Substitutions in a nanobody designed against a ClpS domain protein

The target is an adaptor protein ClpS core domain-containing protein from Bacteroidota.

Target sequence: MAVKEKVHKKGKLSPQPKNEYILVLHNDDVNTFDYVIDTLVEVCHHDPHQAEQCALITHFKGKCDIKHGEFEVLEGMMNELLRRGLSATIASN

Starting nanobody, numbered sequentially along the chain: QWQLVESGGGLVQAGGSLRLSCTASGRDFSKFYMGWYRQTAGNEREWVAFISTSSSKLYADSVKGRFTISRDNAKNTVYLQMNSLKPEDTAVYYCARLDSRATFNNPKEYWGQGTPVTVSS

Predicted complex (target, then binder):
């Protein structure tokens, strides 16, 4: 019973699918810059300057890739963004 | 109460440079986003560059790498440095104010008179 440690390699050995998906914010004619920025900070945990840049890109370029990650994580963010009235989708990377 | 006055336009050879200025009269200049747009005859105004209240910057693809927007809040002034100018940059250039607290509205109530730029080949 020398289990001093060993098989706790669970988290270390798992191959993790990284950045397989992209959360995409789309432009809309309803929300203000301030609302979009605050929402990205709260939901996606962007720093305020990242959120501002994403809002600007979304407005002027039509859409912005705002986060990369695993589907389930991005789906939770997407659903909350949608509930708050933003337009968001997930695409494969 | 707000007025925007553009200056610095003129005639320049392709490959040359110009620096546009836009001076605002009005309160709270530092609290507004500012931008540059341009218009050729018979066409809609097109967005060129944008600068936020925190000096984050964004450019249209057609000018990226050649144009630089900046602001000096102490002078109530926004600038557009235009380098490597091409004949297709010929237009009347307008600066504009955008209130980030409003929707993504057209800011046309707060346009200047424009400053013409002509780039000859």
């Amino acid at each position: 019973m020398a289990v001093k440690e060993k098989v706790h390699k669970k988290g270390k050995l798992s191959p993790q699918p990284k950045n397989e998906y992209i959360l995409v914010l789309h432009n809309d004619d309803v929300n203000t810059f301030d609302y979009v920025i605050d929402t990205l900070v709260e939901v996606c945990h962007h720093d305020p300057h990242q959120a501002e840049q994403c809002a600007l890109i979304t407005h002027f370029k039509g859409k912005c890739d705002i986060k990369h990650g695993e589907f389930e994580v991005l789906e939770g963010m997407m659903n909350e963004l949608l509930r708050r009235g933003l337009s968001a989708t997930i695409a494969s990377n | 109460q707000w007025q925007l006055v553009e200056s610095g336009g003129g005639l320049v050879q392709a490959g040359g440079s110009l620096r546009l200025s836009c001076t605002a009269s009005g309160r709270d200049f530092s609290k507004f986003y500012m931008g540059w747009y341009r218009q050729t005859a018979g066409n809609e105004r097109e967005w060129v560059a944008f600068i936020s209240t925190s000096s984050s910057k964004l450019y249209a693809d057609s000018v990226k790498g050649r144009f630089t927007i900046s602001r000096d809040n102490a002078k109530n002034t926004v600038y557009l440095q235009m380098n490597s100018l091409k004949p297709e940059d010929t237009a009347v250039y307008y600066c504009a104010r955008l209130d980030s607290r409003a929707t993504f509205n057209n800011p046309k109530e707060y346009w200047g008179q424009g400053t013409p730029v002509t780039v000859s080949s």

Every structure and outcome described here is a computed prediction, and none has been measured.

The first mutant carries T53V in the binder's CDR2 loop, where the threonine only grazes target E52. It ranks about the same as the starting design, which remains the parent, the design on which the next mutant is built. Valine stays just as marginal to E52, suggesting that the threonine hydroxyl contributes little.

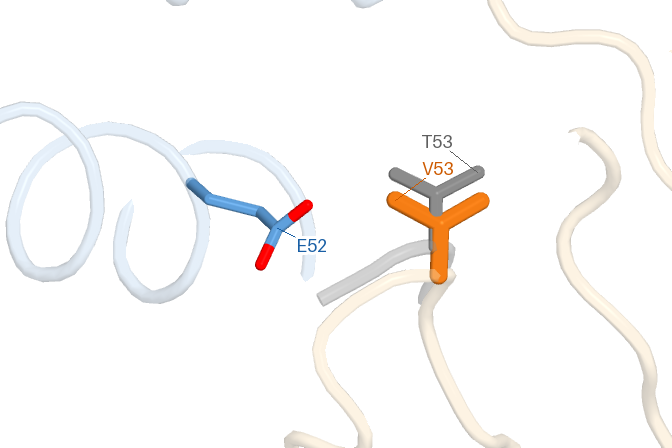
T53V beside target E52, with the old side chain in gray, the new one in orange and the target in blue. In every panel, a dashed line is a polar contact in that particular model; the description keeps to bonds found in a majority of the models.

The next mutant combines Y33F in CDR1 with S100P in CDR3. Binder Y33 rests against target F33 and L56 and hydrogen-bonds to target E52, while S100 pairs its backbone with those of target F33 and D34 and makes a further hydrogen bond to D34. This mutant ranks far better and becomes the parent. Phenylalanine keeps the nonpolar contacts and proline the backbone pairing, although both give up the bonds of their predecessors' hydroxyls. Binder K57 also gains a backbone bond to target Q53. A plain ring may suit the hydrophobic patch, or proline may steady the loop, but the two effects cannot be separated.

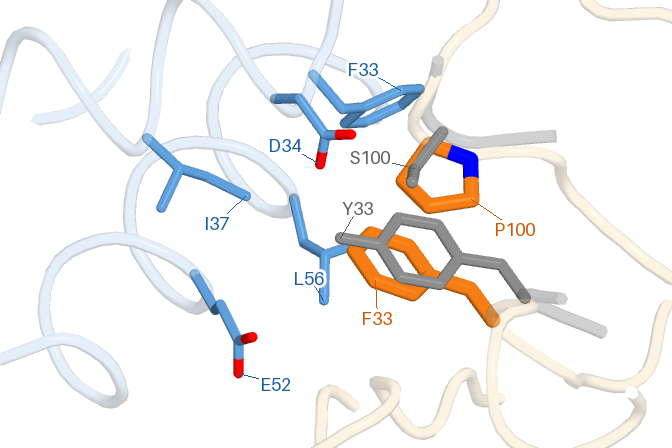
Y33F and S100P with target F33, D34, I37, E52 and L56.

F50M and P100N replace a CDR2 ring lying against target F60 and the proline paired with target F33 and D34. Together they rank worse, and the parent is kept. Methionine reaches target L56 as well as F60, and asparagine preserves the pairing while adding a hydrogen bond to target D34. These richer contacts do not explain the decline, though a flexible chain may be a poorer partner for target F60 than a flat ring.

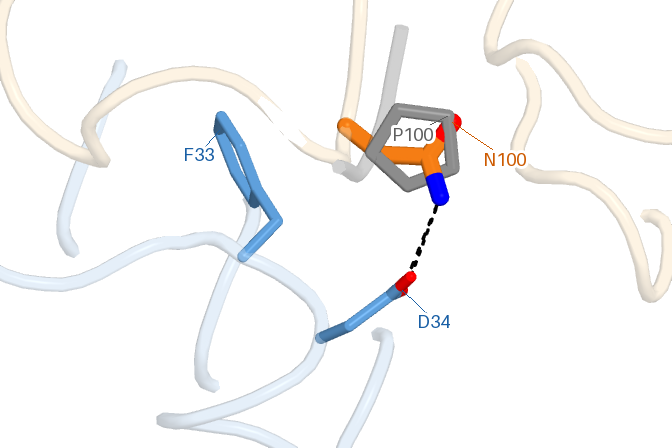
P100N with target F33 and D34.

A102S adds a hydroxyl to a CDR3 alanine that just brushes target T32 and F33. The mutant ranks better and is carried forward. S102 now bonds backbone to backbone with target F33, and nearby, binder F104 gains contact with target D28 and binder N105 a hydrogen bond to target D29. Since the serine's new bond uses its main chain, the benefit probably comes from how the loop settles.

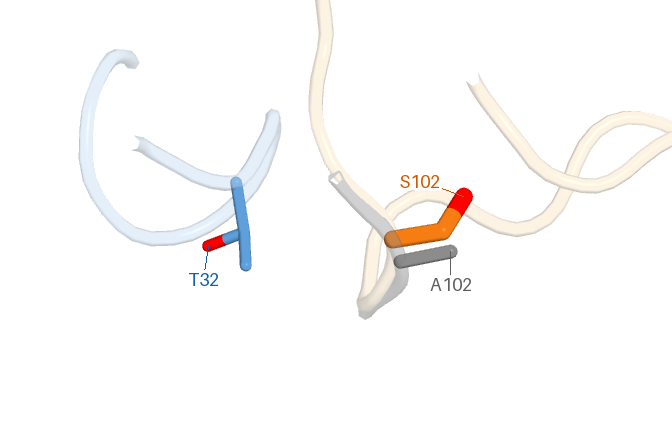
A102S beside target T32.

F33V, S52L and F104R alter all three binding loops. Binder F33 covers target F33 and L56, and S52 hydrogen-bonds to target E52. Binder F104 nestles among target N27, D28, N31, F33, V36 and T58, with backbone bonds to N31 and H59. The result ranks far worse and is dropped. The binder can no longer be placed reliably on the target, so there are no new contacts to read. Shrinking a hydrophobic side chain, removing a hydroxyl and putting a charge in a partly nonpolar pocket could each be responsible.

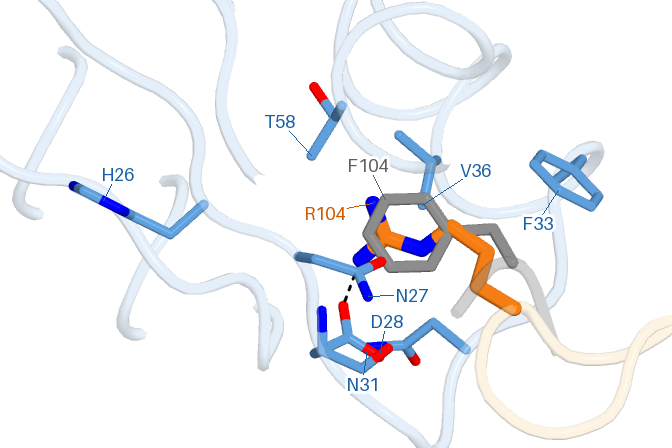
F104R with target H26, N27, D28, N31, F33, V36 and T58.

Another mutant joins F33Q to the CDR3 substitutions L98I and N105D. In the parent, binder F33 and L98 both lean on target F33, while N105 lies along the target loop from N27 to D29 and hydrogen-bonds to both ends. It ranks far worse, leaving the parent in place. The prediction settles on no dependable arrangement of the complex. Glutamine may be too polar for the hydrophobic patch, aspartate may be repelled by target D28 and D29, and the altered branching at 98 could also matter.

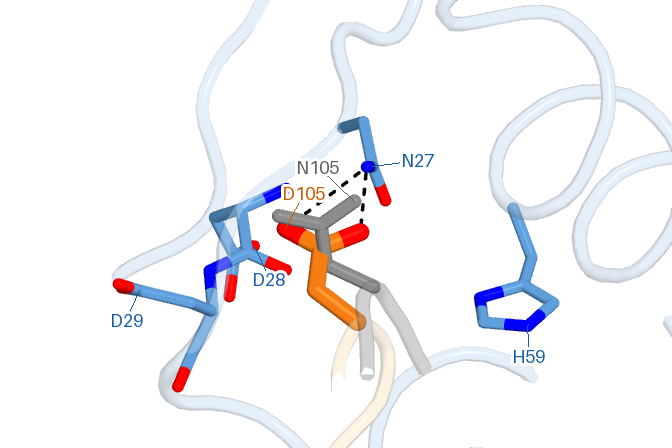
N105D with target N27, D28, D29 and H59.

N105P changes only the asparagine bonded to target N27 and D29. The ranking is far worse, and N105 stays. Proline touches just target D29, with none of the former hydrogen bonds, and farther away binder Y37 loses target F60. Because proline restricts the backbone and has no amide hydrogen, it probably keeps this part of CDR3 from following the target loop.

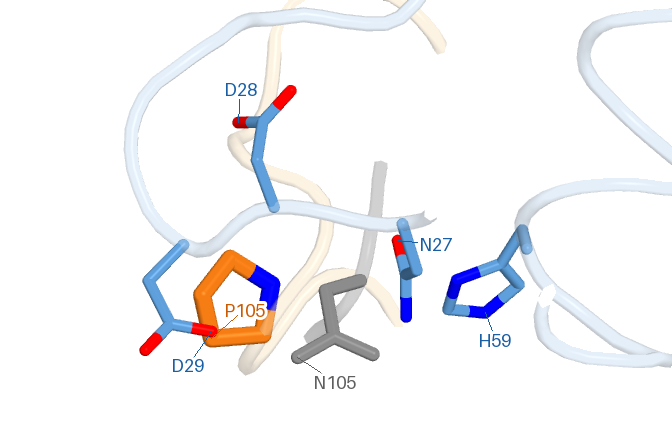
N105P with target N27, D28, D29 and H59.

L98S and F104L come next, replacing the leucine against target F33 and the ring in the pocket lined by target F33, V36 and T58. This pair ranks far worse and is set aside. S98 makes no lasting contact with the target, whereas L104 keeps the backbone bonds and still sits among target N27, F33, A55, T58 and H59. Lost hydrophobic cover at 98 looks the likelier cause, although neither substitution is tested alone.

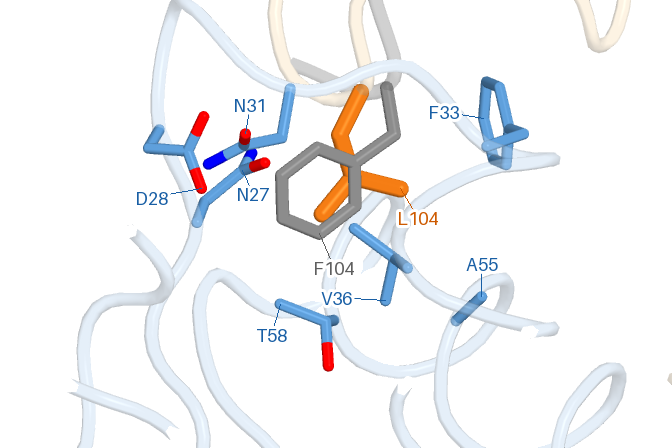
F104L with target N27, D28, N31, F33, V36, A55 and T58.

In CDR2, F50D exchanges the ring against target F60 for an acid, and T53F enlarges the threonine at the fringe of target E52. The mutant ranks far worse than the parent, which is retained. D50 lies against target L56 and F60, and F53 now presses on target E52. Burying a carboxylate beside nonpolar residues is usually costly and offers a plausible reason, though the bulk at 53 may contribute.

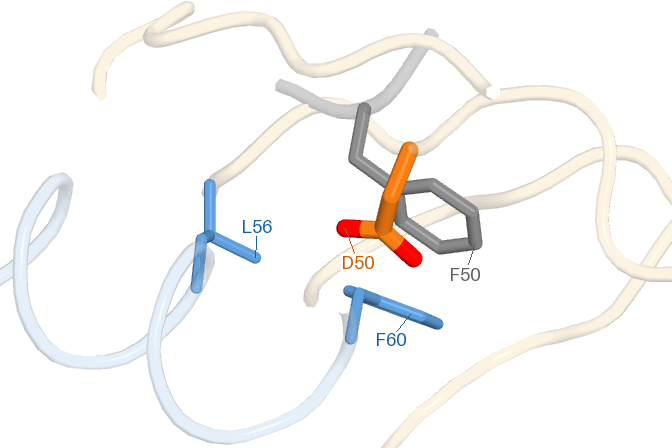
F50D with target L56 and F60.

T53V returns alongside S54L and N105K. Binder T53 skims target E52, its CDR2 neighbor S54 hydrogen-bonds to target H49 and E52, and N105 bonds to target N27 and D29. Ranking better, this mutant becomes the parent. V53 remains peripheral, L54 meets target P48 and E52 with a backbone bond to the latter, and K105 runs along the target loop, pairing backbones with D28. As T53V made little difference earlier, the gain probably comes from added nonpolar contact at 54, a positive charge beside the acidic loop, or both.

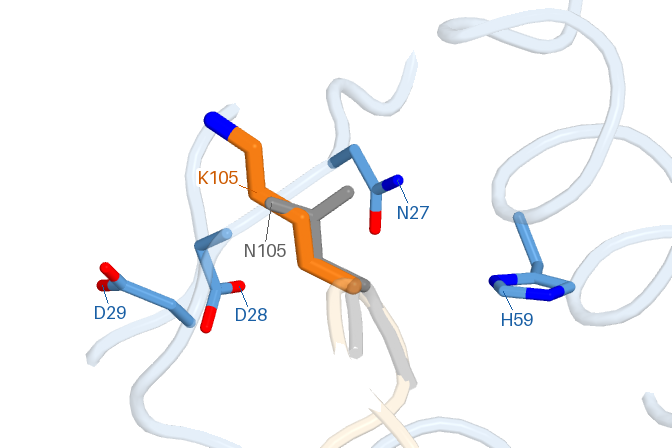
N105K with target N27, D28, D29 and H59.

L98R puts a long, charged side chain in place of the leucine touching target F33. It ranks far worse, so leucine is kept. Arginine still meets target F33 and adds a hydrogen bond to target H59, but binder S102 loses its backbone bond to the target. The extra bulk and charge seem to disturb the seating of CDR3 more than the new bond can repay.

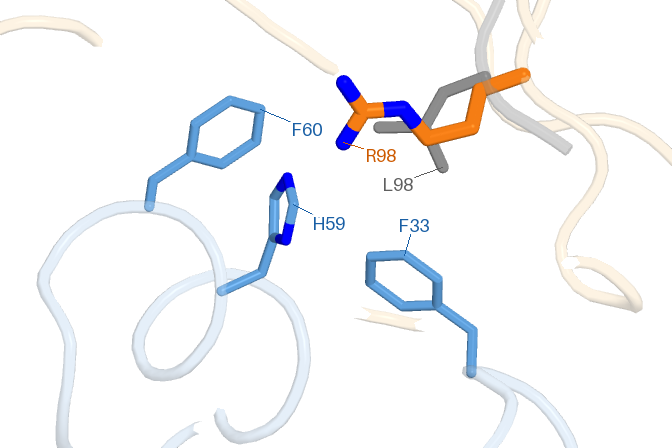
L98R with target F33, H59 and F60.

F50L is paired with S102T, changing the ring on target F60 and the serine whose backbone bonds to target F33. The combination ranks far worse and is discarded. L50 touches target L56 and F60 and T102 keeps the backbone bond, but binder L98 loses contact with target F33. Methionine, aspartate and leucine at 50 have each appeared in a poorer mutant, which hints at a preference for an aromatic ring. Each had a companion substitution, however, and here the added methyl at 102 could be shifting CDR3.

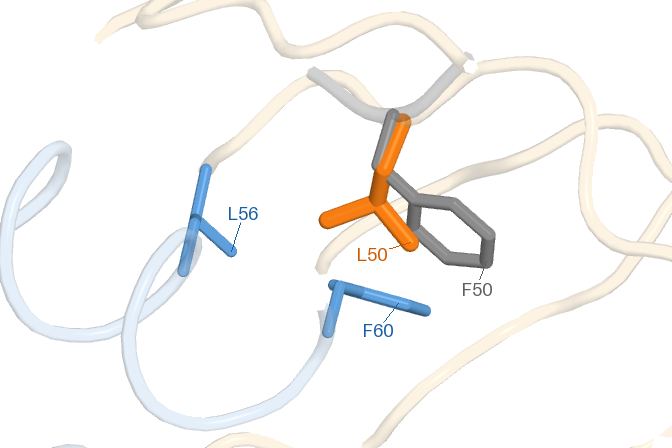
F50L with target L56 and F60.

V53H and R101Y concern two lightly engaged binder residues, V53 near target E52 and R101, in CDR3, near target T32 and D34. The mutant ranks worse and is not taken further. Y101 gains contact with target D34 and H53 stays marginal, while binder L54 loses its contact with target P48 and its backbone bond to E52. A disturbance of CDR2 may outweigh whatever the tyrosine adds.

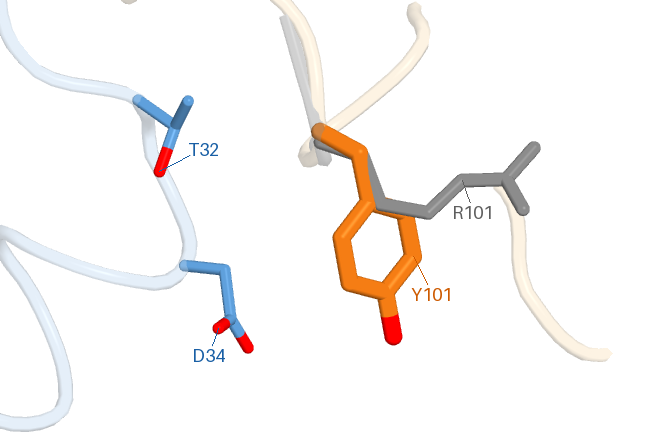
R101Y with target T32 and D34.

The following mutant carries K57T and F104I. Binder K57, in CDR2, bonds through its backbone to target Q53, and F104 fills the pocket bounded by target F33, V36, T58 and H59. These substitutions rank better, and both pass into the parent. T57 keeps the backbone bond. I104 retains the bonds to target N31 and H59 and now reaches target A55, while leaving N27 and T32. A compact branched side chain may fit the pocket well, or threonine may favor the extended backbone at 57; neither can be credited alone.

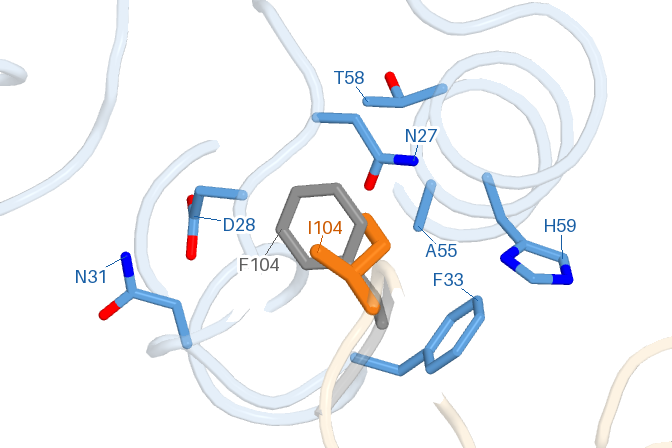
F104I with target N27, D28, N31, F33, A55, T58 and H59.

V53I lengthens the valine that scarcely reaches target E52. The ranking is essentially unchanged, and valine stays. Isoleucine gains a backbone hydrogen bond to E52 without evident benefit. Threonine, valine and isoleucine appear interchangeable here, probably because their side chains lie at the edge of the interface.

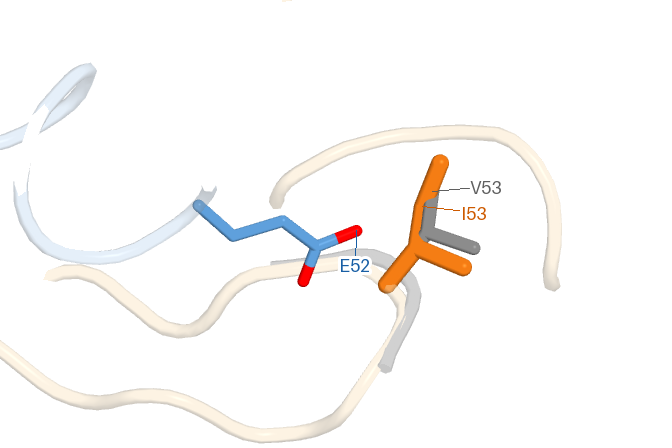
V53I beside target E52.

P100N is now made alone, replacing a proline that touches target D34 and pairs with the backbone of target F33 and D34. The mutant ranks about level with the parent and is not adopted. Asparagine keeps the pairing, leans on target F33 and adds a hydrogen bond to D34. The shared backbone bonds may be what matters most. This also points to F50M as the liability in the earlier pair, although the parent has since changed.

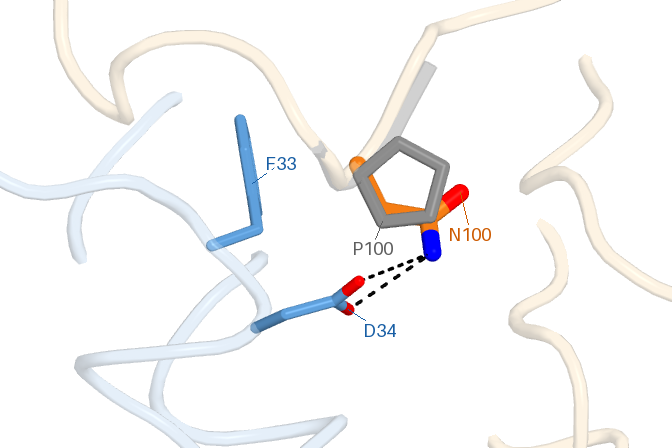
P100N with target F33 and D34.

S52Q and P100E replace the serine hydrogen-bonded to target E52 and the same proline beside target D34. The outcome is a far worse ranking, and the parent stands. Q52 bonds to the backbone of target E52 and extends to L56, and E100 keeps the backbone pairing. Elsewhere, the salt bridge between binder D61 and target K61 disappears. Glutamate may be repelled by target D34, or the longer side chain at 52 may push the binder out of position.

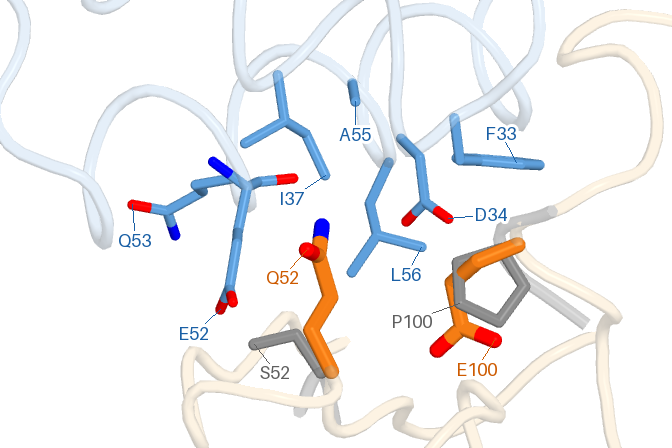
P100E and S52Q with target F33, D34, I37, E52, Q53, A55 and L56.

S52T and S56T each add a methyl group in CDR2, where S52 bonds to target E52, and S56 touches target Q53 and bonds to the backbone of target H49. The ranking hardly moves, so both serines remain. T52 keeps its bond and reaches target L56, while T56 contacts target H49, E52 and Q53 and bonds to E52. Small hydroxyl-bearing residues seem acceptable at both sites, with the gains perhaps offset by losses such as the contact of binder L58 with target F60.

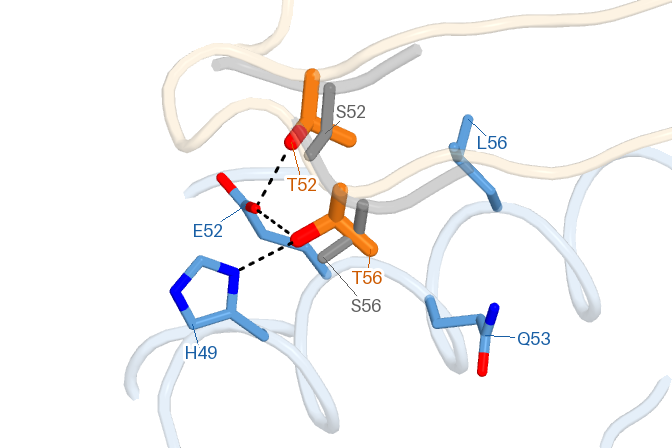
S56T and S52T with target H49, E52, Q53 and L56.

The best design overall is the parent produced by K57T and F104I. It carries Y33F, T53V, S54L, K57T, S100P, A102S, F104I and N105K, ranks far better than the starting nanobody, and has a confidently predicted interface.

Final sequence: QWQLVESGGGLVQAGGSLRLSCTASGRDFSKFFMGWYRQTAGNEREWVAFISVLSSTLYADSVKGRFTISRDNAKNTVYLQMNSLKPEDTAVYYCARLDPRSTIKNPKEYWGQGTPVTVSS

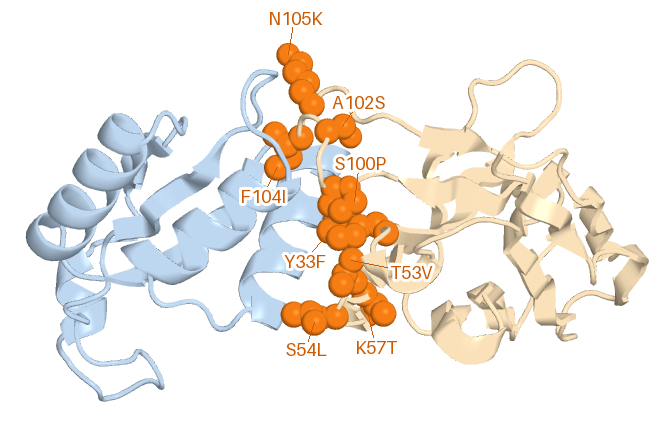
The final complex, with the target in pale blue, the binder in pale orange and the side chains that differ from the start as orange spheres.

Against this target, the predictions favor hydrophobic cover for the helical surface formed by target F33, L56 and F60. Binder F33, F50 and L98 provide it, supported by Y37, W47 and L58, with a salt bridge from binder D61 to target K61 alongside. Binder position 104 suits a substantial nonpolar side chain, isoleucine or phenylalanine, in the pocket by target V36 and T58.

They also favor a CDR3 that bonds through its backbone at 100, 102, 104 and 105, with proline or asparagine at 100, serine at 102 and lysine at 105 beside target D28 and D29. In CDR2, serine or threonine at 52 and 56 suits the region around target E52, leucine fits at 54, and 53 tolerates threonine, valine or isoleucine.

The clearest things to avoid are arginine at binder position 98 and proline at 105, each tested alone. Combined substitutions also argue, less firmly, against losing the rings at 33 and 50, placing acids at 50, 100 or 105, putting a long side chain at 52, shrinking 98 or charging 104. Extra contacts alone are a poor guide to predicted binding, which appears to depend more on keeping the hydrophobic cover and the backbone pairing intact.